A glutamate on a loop near the N-terminus distinguished this site on a peptidyl-prolyl cis-trans isomerase from Gammaproteobacteria, placing a negative charge beside a patch of leucine, proline and isoleucine side chains. The binder was a nanobody. All structures here were modeled, so every effect on binding is a prediction and none was measured.

Target sequence: MPNYLKILLYFCFLVNTFHLNAKEEVKLRGESIQPDDLFPRIQLDTTAGNIIVELDRLRAPITSNNFLYYVVNGSYDGTIFHRVVKDFVVQGGGYNELFTERKSEGTIFNESGNGLKNEMFTIAMARENDPHSSMRQFYFNMSDNDNLDPGRSWGYTVFGNVTEGEDILELIANTKVHRHEELDWDDVPVRPIFLKKATLLKPEL

Starting nanobody: DVQLVESGGGLVQPGGSLRLSCAASESIFGIYYLAWYRQGPGEQRELVAVITRNGDSAYADSVKGRFTISRDNAKNMVYLLMSNLRPEDTAVYYCNRVGYEPWGQGTQVTVSS

This is the structural model for those sequences.
């Protein structure tokens, strides 16, 4: 299928069309969560094991605060990694195991010009074609994905990196995938891989 | 809510300097992240620089080394010192809390040869 038809197969665009007219301003969220911690650490307890990410709140403050908001409200708990593309990305945070979409609090401003690159074992925000359409879905880079960095056009915002559990991410990235027939989505894990719980860690000295 | 008013824009030649000011109507001490953004003609608004309550700062790659953000919590002021200005820096500049919805009128910076 050409890439244009794969864009049409993202049928959740019908849900996202309700955002086209409301995306005038970025809403602040998460600013007050551990506000003096510029590099907050998040433990991701997955079915495959635990991963720790460190966020770069100084270079990606809007994106990091938004992620923290979802973490501390338990909003990522029980979501799945619904799209896994070997040697490319591990994407999650949007759906439960029934592929029911979790509530999003709206779009955020695209911070891809922050100097952080889509290098292996970084965390970044998924989005639609509109560069300012990121909401809650995130992905891990499983390769150096230079094509996702900004250039003449907007990129995908990197906002942190994996500090522990690279081997766990590799296990997830090598999971068996299939086409989900009902949704017509490629690259769906045959057995769900859960983000069981996301926890904001207390600052270390 | 805190009102933030931008000023100090103007017309400058390439290589010139400007200092933008942002005056707050109330104390900014409780605001953890303050930033300058800009929006060029036909462009989306982009983050230029951010400063924390404690004075740590970061910059977009396009302005790093040329722009300096600073913050005076006692005077409720945020500044953007812009040096070695280029035509590409032409934009309306906005001061805001990071991700805060209401935007001020901004201040126009025009860099023209």
């Amino acid at each position: 299928m050409p890439n244009y038809l794969k864009i049409l197969l993202y049928f959740c665009f019908l849900v996202n069309t309700f955002h086209l007219n409301a995306k005038e301003e970025v809403k602040l969220r998460g600013e007050s969560i551990q506000p003096d911690d510029l590099f907050p650490r998040i433990q991701l307890d997955t079915t495959a094991g635990n991963i720790i990410v460190e966020l770069d709140r100084l270079r990606a403050p809007i994106t990091s605060n938004n992620f923290l908001y979802y973490v501390v409200n338990g909003s990522y708990d029980g979501t799945i990694f619904h799209r896994v593309v070997k040697d490319f990305v591990v994407q999650g945070g949007g759906y439960n195991e029934l592929f029911t979409e979790r509530k999003s609090e709206g779009t955020i401003f695209n911070e891809s010009g922050n100097g952080l690159k889509n290098e292996m074992f970084t965390i970044a925000m998924a989005r639609e074609n509109d560069p300012h359409s990121s909401m809650r879905q995130f992905y891990f880079n499983m390769s150096d994905n230079d094509n996702l960095d900004p250039g003449r056009s907007w990129g995908y915002t990197v906002f942190g990196n994996v500090t522990e559990g690279e081997d766990i991410l590799e296990l997830i990235a090598n999971t068996k995938v299939h086409r989900h027939e009902e949704l017509d989505w490629d690259d769906v894990p045959v057995r769900p891989i859960f983000l069981k719980k996301a926890t904001l860690l207390k600052p270390e000295l | 809510d805190v009102q933030l008013v931008e000023s100090g824009g103007g017309l400058v030649q390439p290589g010139g300097s400007l200092r933008l000011s942002c005056a707050a109507s109330e104390s900014i001490f409780g605001i953890y992240y303050l930033a300058w953004y800009r929006q060029g003609p036909g462009e989306q608004r982009e983050l230029v620089a951010v400063i924390t309550r404690n004075g740590d700062s970061a910059y977009a790659d396009s302005v790093k080394g040329r722009f300096t953000i600073s913050r005076d919590n006692a005077k409720n002021m945020v500044y953007l010192l812009m040096s070695n200005l280029r035509p590409e820096d032409t934009a309306v500049y906005y001061c805001n809390r990071v991700g805060y919805e209401p935007w001020g009128q901004g201040t126009q910076v025009t860099v023209s040869s």

With each chain numbered sequentially, that glutamate was Glu31. It formed a salt bridge with the nanobody's Arg97 in CDR3 and backbone hydrogen bonds with Tyr32 and Tyr33 in CDR1. CDR2 covered target Leu38 and Leu58 and paired its Arg53 with target Asp36. Val98 in CDR3 rested on target Pro61 and Ile62, while the framework reached target Phe109, His132 and Trp154. Each mutant was made from the incumbent, the best nanobody up to that point.

Y33Q/S57F/G99F was predicted to weaken binding relative to the starting design. Binder Tyr33 had lain against target Glu31 and Arg57, hydrogen bonding to Arg57 and the backbone of Pro35, whereas Ser57 in CDR2 and Gly99 in CDR3 had only grazed the target. The mutant could not be placed reliably. Either the loss of the ring or the added bulk could have been responsible, and the starting design remained the incumbent.

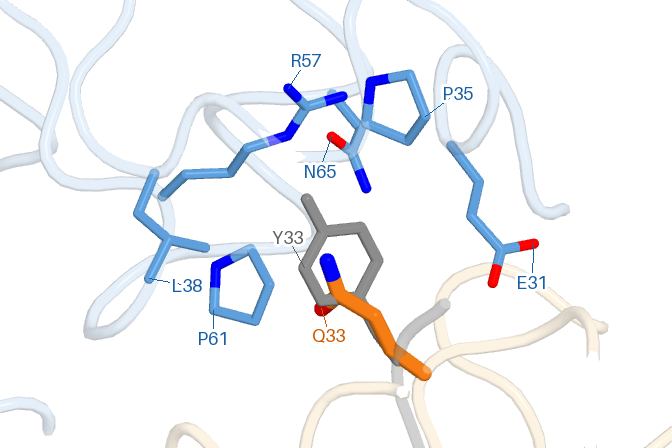
Y33Q overlaid on the earlier pose, with the old side chain gray, the new one orange, and target residues including Glu31, Pro35 and Arg57 blue. These views use one predicted model apiece and draw its polar contacts as dashes; the text goes by what most predictions agree on, which may be fewer bonds.

Y32L/Y33F/E101L was computed to be favorable and became the incumbent. In CDR1, Leu32 kept the packing against target Glu31 and Pro35 but lost the Ser32 contact and the backbone hydrogen bond. Phe33 gave up the tyrosine's hydrogen bonds, stayed against target Glu31 and Arg57, and added Leu38 and Pro61. Binder position 101 shifted from target Glu25 to Glu24, and framework Asp61 gained a salt bridge to target Lys117. A better nonpolar fit at 33 and the removal of an acid from an acidic neighborhood were both plausible causes, though neither was isolated.

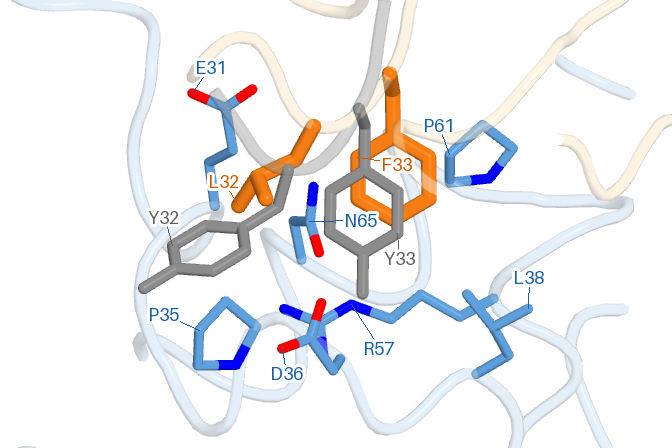
Y33F and Y32L with target Glu31, Pro35, Leu38, Arg57 and Pro61.

D56L/V98M/G99Q was far inferior by the score. In the incumbent, Asp56 of CDR2 had leaned on target Leu38 and Leu58, Val98 had met target Pro61 and Ile62, and Gly99 had made only glancing contact. No dependable binding geometry emerged for the mutant. The longer CDR3 side chains may have crowded the target helix, but their effect could not be separated from that of losing the aspartate.

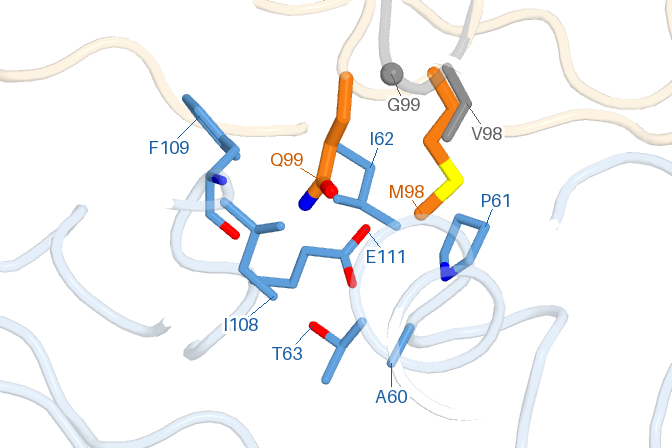
G99Q and V98M overlaid on the earlier pose, near target Pro61, Ile62, Phe109 and Glu111.

T52I, a single CDR2 mutation, was predicted to weaken binding greatly. Thr52 had packed against target Leu38, and with isoleucine the model no longer settled on an arrangement. Although a leucine neighbor might seem to invite more hydrocarbon, the result suggested that this position needed either threonine's smaller size or its hydroxyl.

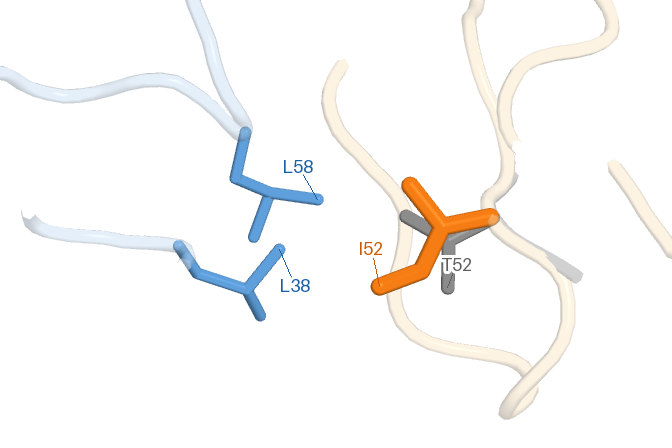
T52I beside target Leu38 and Leu58.

The pair V50L/P102I was computed to be strongly unfavorable. Val50 in CDR2 had contacted target Leu58, and Pro102 in CDR3 had contacted target Glu24. The new contacts were too uncertain to read. Leucine added bulk, while replacing proline removed a restraint on the loop backbone, and either might have disturbed the fit.

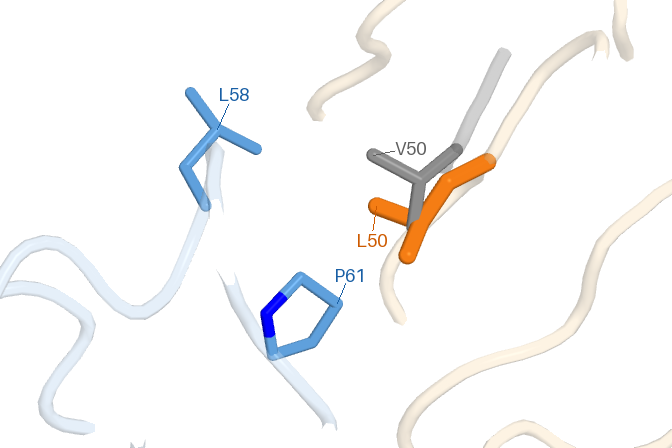
V50L beside target Leu58 and Pro61.

For V98F/G99F, the prediction was much weaker binding. Two aromatic rings replaced a compact valine on target Pro61 and Ile62 and a glycine that had brushed target Lys27, Leu28 and Ile62. The complex could not be modeled with confidence, perhaps because there was too little room for both rings between CDR3 and the helix.

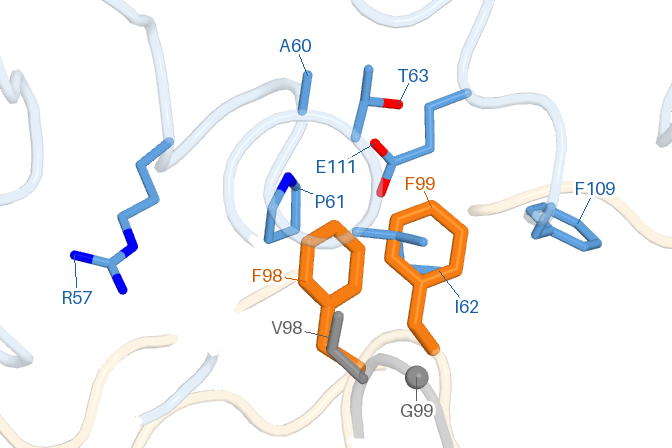
G99F and V98F overlaid on the earlier pose, near target Pro61, Ile62 and Phe109.

F29S/L32Y/F33Y was far inferior to the incumbent by the score. It restored the original CDR1 tyrosines in place of Leu32, which had touched target Glu31 and Pro35, and Phe33, which had touched target Glu31, Leu38, Arg57 and Pro61. No trustworthy placement resulted. Binder Phe29 had made no consistent target contact, but it may have supported the loop from within, so the tyrosines could not take the blame alone.

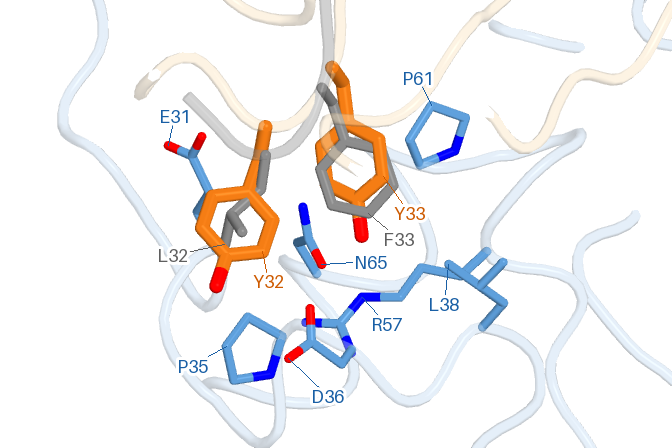
F33Y and L32Y with target Glu31, Pro35, Leu38, Arg57 and Pro61.

V50L on its own was predicted to weaken binding sharply. Valine had sat against target Leu58, and the leucine mutant again lacked a well-defined complex. This mutation was thus sufficient for a large loss without P102I. The likely reading was a tight space that suited a short, branched side chain.

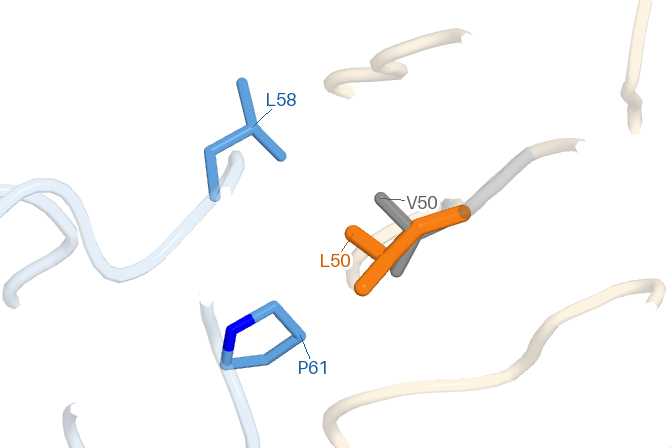
V50L overlaid on the earlier pose, with target Leu58 and Pro61.

R53F was computed to be highly unfavorable. Arg53 in CDR2 had formed a salt bridge with target Asp36, and a phenyl ring offered that carboxylate neither a positive charge nor a hydrogen bond donor. The mutant's position on the target was unresolved, consistent with the charge pair helping to anchor the loop.

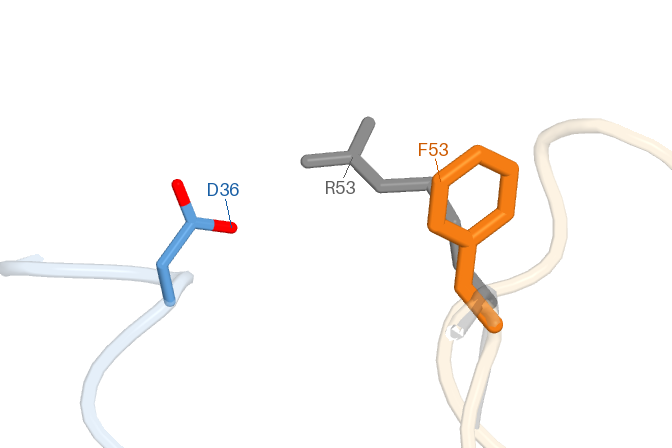
R53F beside target Asp36.

By the score, L101S was inferior. Leu101 in CDR3 had packed against target Glu24, whereas serine only skimmed target Val26. Since serine also lacked the original negative charge, leucine seemed to offer something beyond neutrality, probably its larger packing surface. The incumbent was still Y32L/Y33F/E101L.

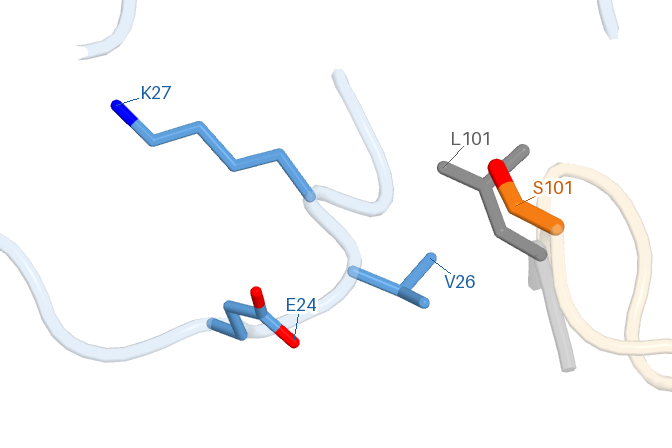
L101S with target Glu24, Val26 and Lys27.

L32V/S57A was predicted to strengthen binding, and both mutations were carried forward. Val32 preserved the packing against target Glu31 and Pro35 and regained a backbone hydrogen bond to Glu31. Ala57, like the serine before it, hardly reached target Leu58, but nearby Asn54 in CDR2 acquired a hydrogen bond to target Asp36. The shorter valine may have let CDR1 sit closer, although the gain belonged to the pair.

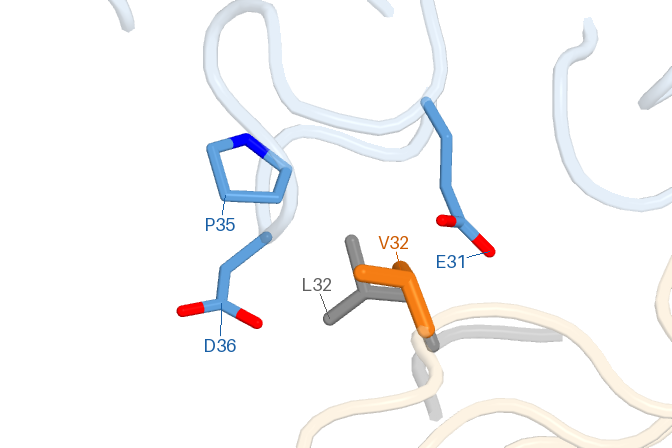
L32V with target Glu31, Pro35 and Asp36.

F29S/F33Y/D56R was computed to be very unfavorable. Binder Phe33 had nestled among target Leu38, Arg57 and Pro61, binder Asp56 had covered target Leu38 and Leu58, and Phe29 had lacked a lasting contact. The model gave no reliable view of their replacements. F29S and F33Y had now appeared together in two large losses, which cast suspicion on them without distinguishing them, and the charge reversal at 56 was another possible cause.

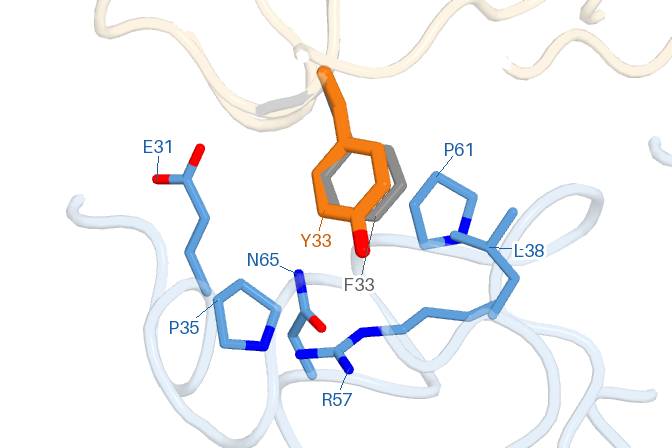
F33Y among target Glu31, Leu38, Arg57 and Pro61.

With V98Q, binding was predicted to weaken greatly. Glutamine retained this CDR3 position's contacts with target Pro61 and Ile62 and added a hydrogen bond to Asn65. Elsewhere, binder Phe33 picked up target Glu31, and binder Asp61 formed a salt bridge with target Arg59. These gains did not explain the result. One possibility was that burying a polar amide against a nonpolar patch cost more than the new bonds returned.

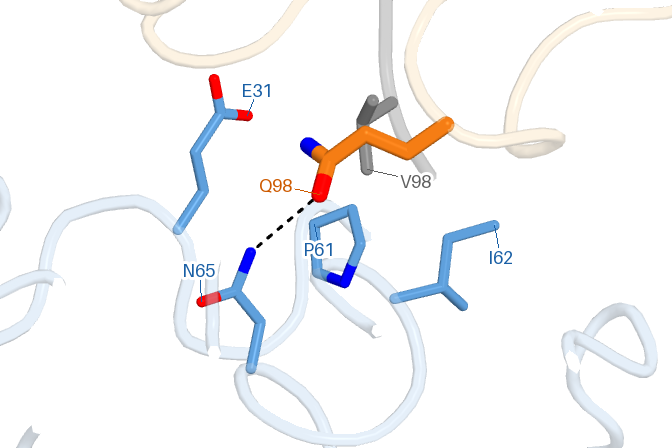
V98Q with target Glu31, Pro61, Ile62 and Asn65.

V98L was superior by the score and became the incumbent. Leucine occupied the same patch on target Pro61 and Ile62, and binder Phe33 gained packing against target Glu31. That extra contact had also appeared with glutamine, so it was unlikely to be the whole explanation. More probably, a modestly larger and purely aliphatic side chain covered the helix better.

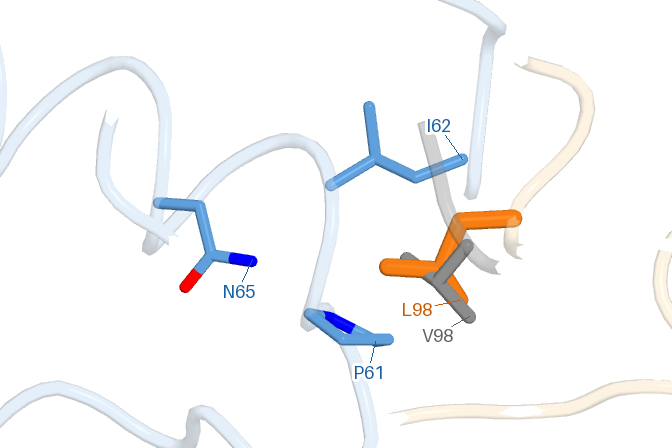
V98L with target Pro61, Ile62 and Asn65.

Next door in CDR3, G99S was computed to be favorable and was kept. Glycine had made no persistent contact in the incumbent, while serine reached the ring of target Phe109. Binder Phe33 lost a backbone hydrogen bond to target Glu31, a cost apparently outweighed by the new packing or a less flexible loop. Phenylalanine and glutamine had appeared here only alongside other mutations, so a preference for small size remained tentative.

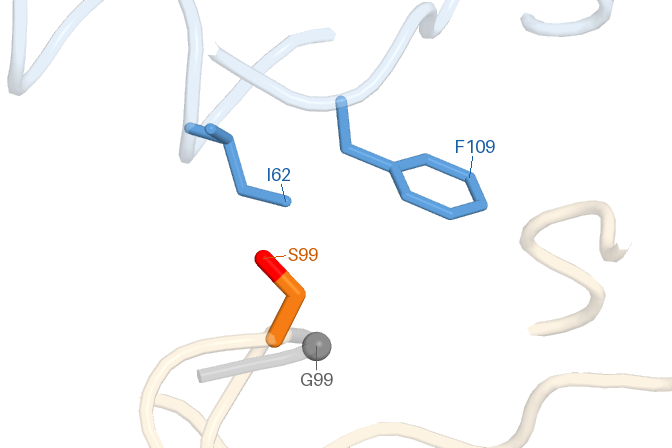
G99S with target Ile62 and Phe109.

A large weakening of binding was predicted for R97T. Arg97 in CDR3 had supplied the salt bridge to target Glu31, which a short, neutral threonine could not reproduce. No convincing complex was obtained, suggesting that this charge pair was another anchor.

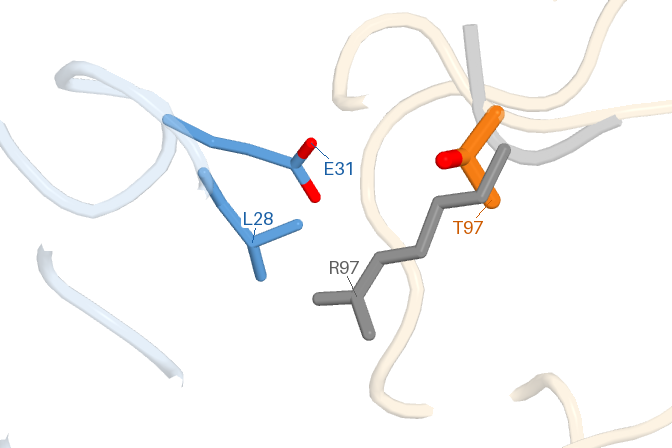
R97T overlaid on the earlier pose, with target Leu28 and Glu31.

Y59H left predicted binding essentially unchanged, and the incumbent stayed. Tyr59 in CDR2 had only a faint contact with target Asn114, and histidine had no regular partner, as suited a peripheral position. Binder Tyr100 lost its hydrogen bond to the backbone of target Leu28 without an evident penalty.

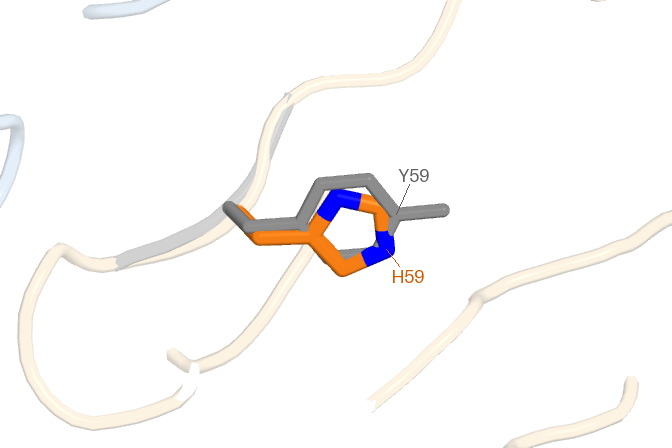
Y59H, with no target residue close enough to be drawn.

The best design overall therefore carried Y32V/Y33F/S57A/V98L/G99S/E101L. It was far superior to the starting nanobody by the score, and its interface was modeled with confidence.

Final nanobody: DVQLVESGGGLVQPGGSLRLSCAASESIFGIVFLAWYRQGPGEQRELVAVITRNGDAAYADSVKGRFTISRDNAKNMVYLLMSNLRPEDTAVYYCNRLSYLPWGQGTQVTVSS

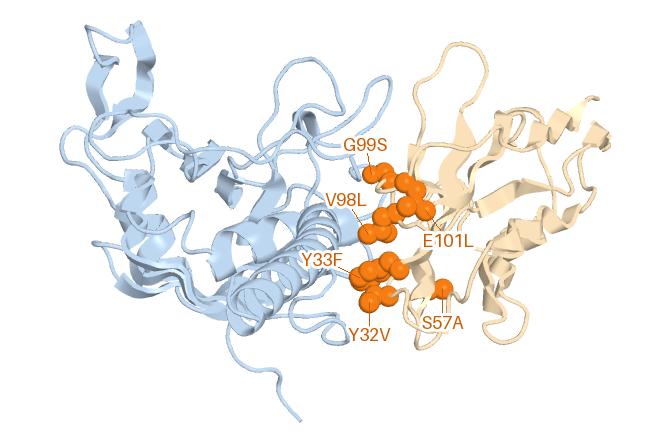
The whole final complex, with the target pale blue, the binder pale orange, and side chains that differ from the start as orange spheres.

Taken together, the predictions favored a binder that met the target's acids with arginines and its nonpolar patch with closely fitted side chains. Arg97 paired with target Glu31 and Arg53 with target Asp36, where Asn54 added a hydrogen bond. On the patch, the preferred residues were leucine at 98 against target Pro61 and Ile62, valine at 50 near Leu58 and Pro61, and threonine at 52 against Leu38. CDR3 also did better with serine than glycine at 99, beside target Phe109, and with leucine than serine at 101. Val32, Phe33 and Ala57 belonged to the favored design, though each was supported only in combination. Framework contacts with target Phe109, Glu111, His132 and Trp154 completed the interface but went untested.

The predictions argued against removing either arginine, enlarging positions 50 or 52, or placing a polar amide at 98. Less certainly, they discouraged bulky pairs at 98 and 99 and the combination of serine at 29 with tyrosine at 33. Extra hydrogen bonds did not ensure a better design, and added hydrophobic bulk appeared to help only where the target had room for it.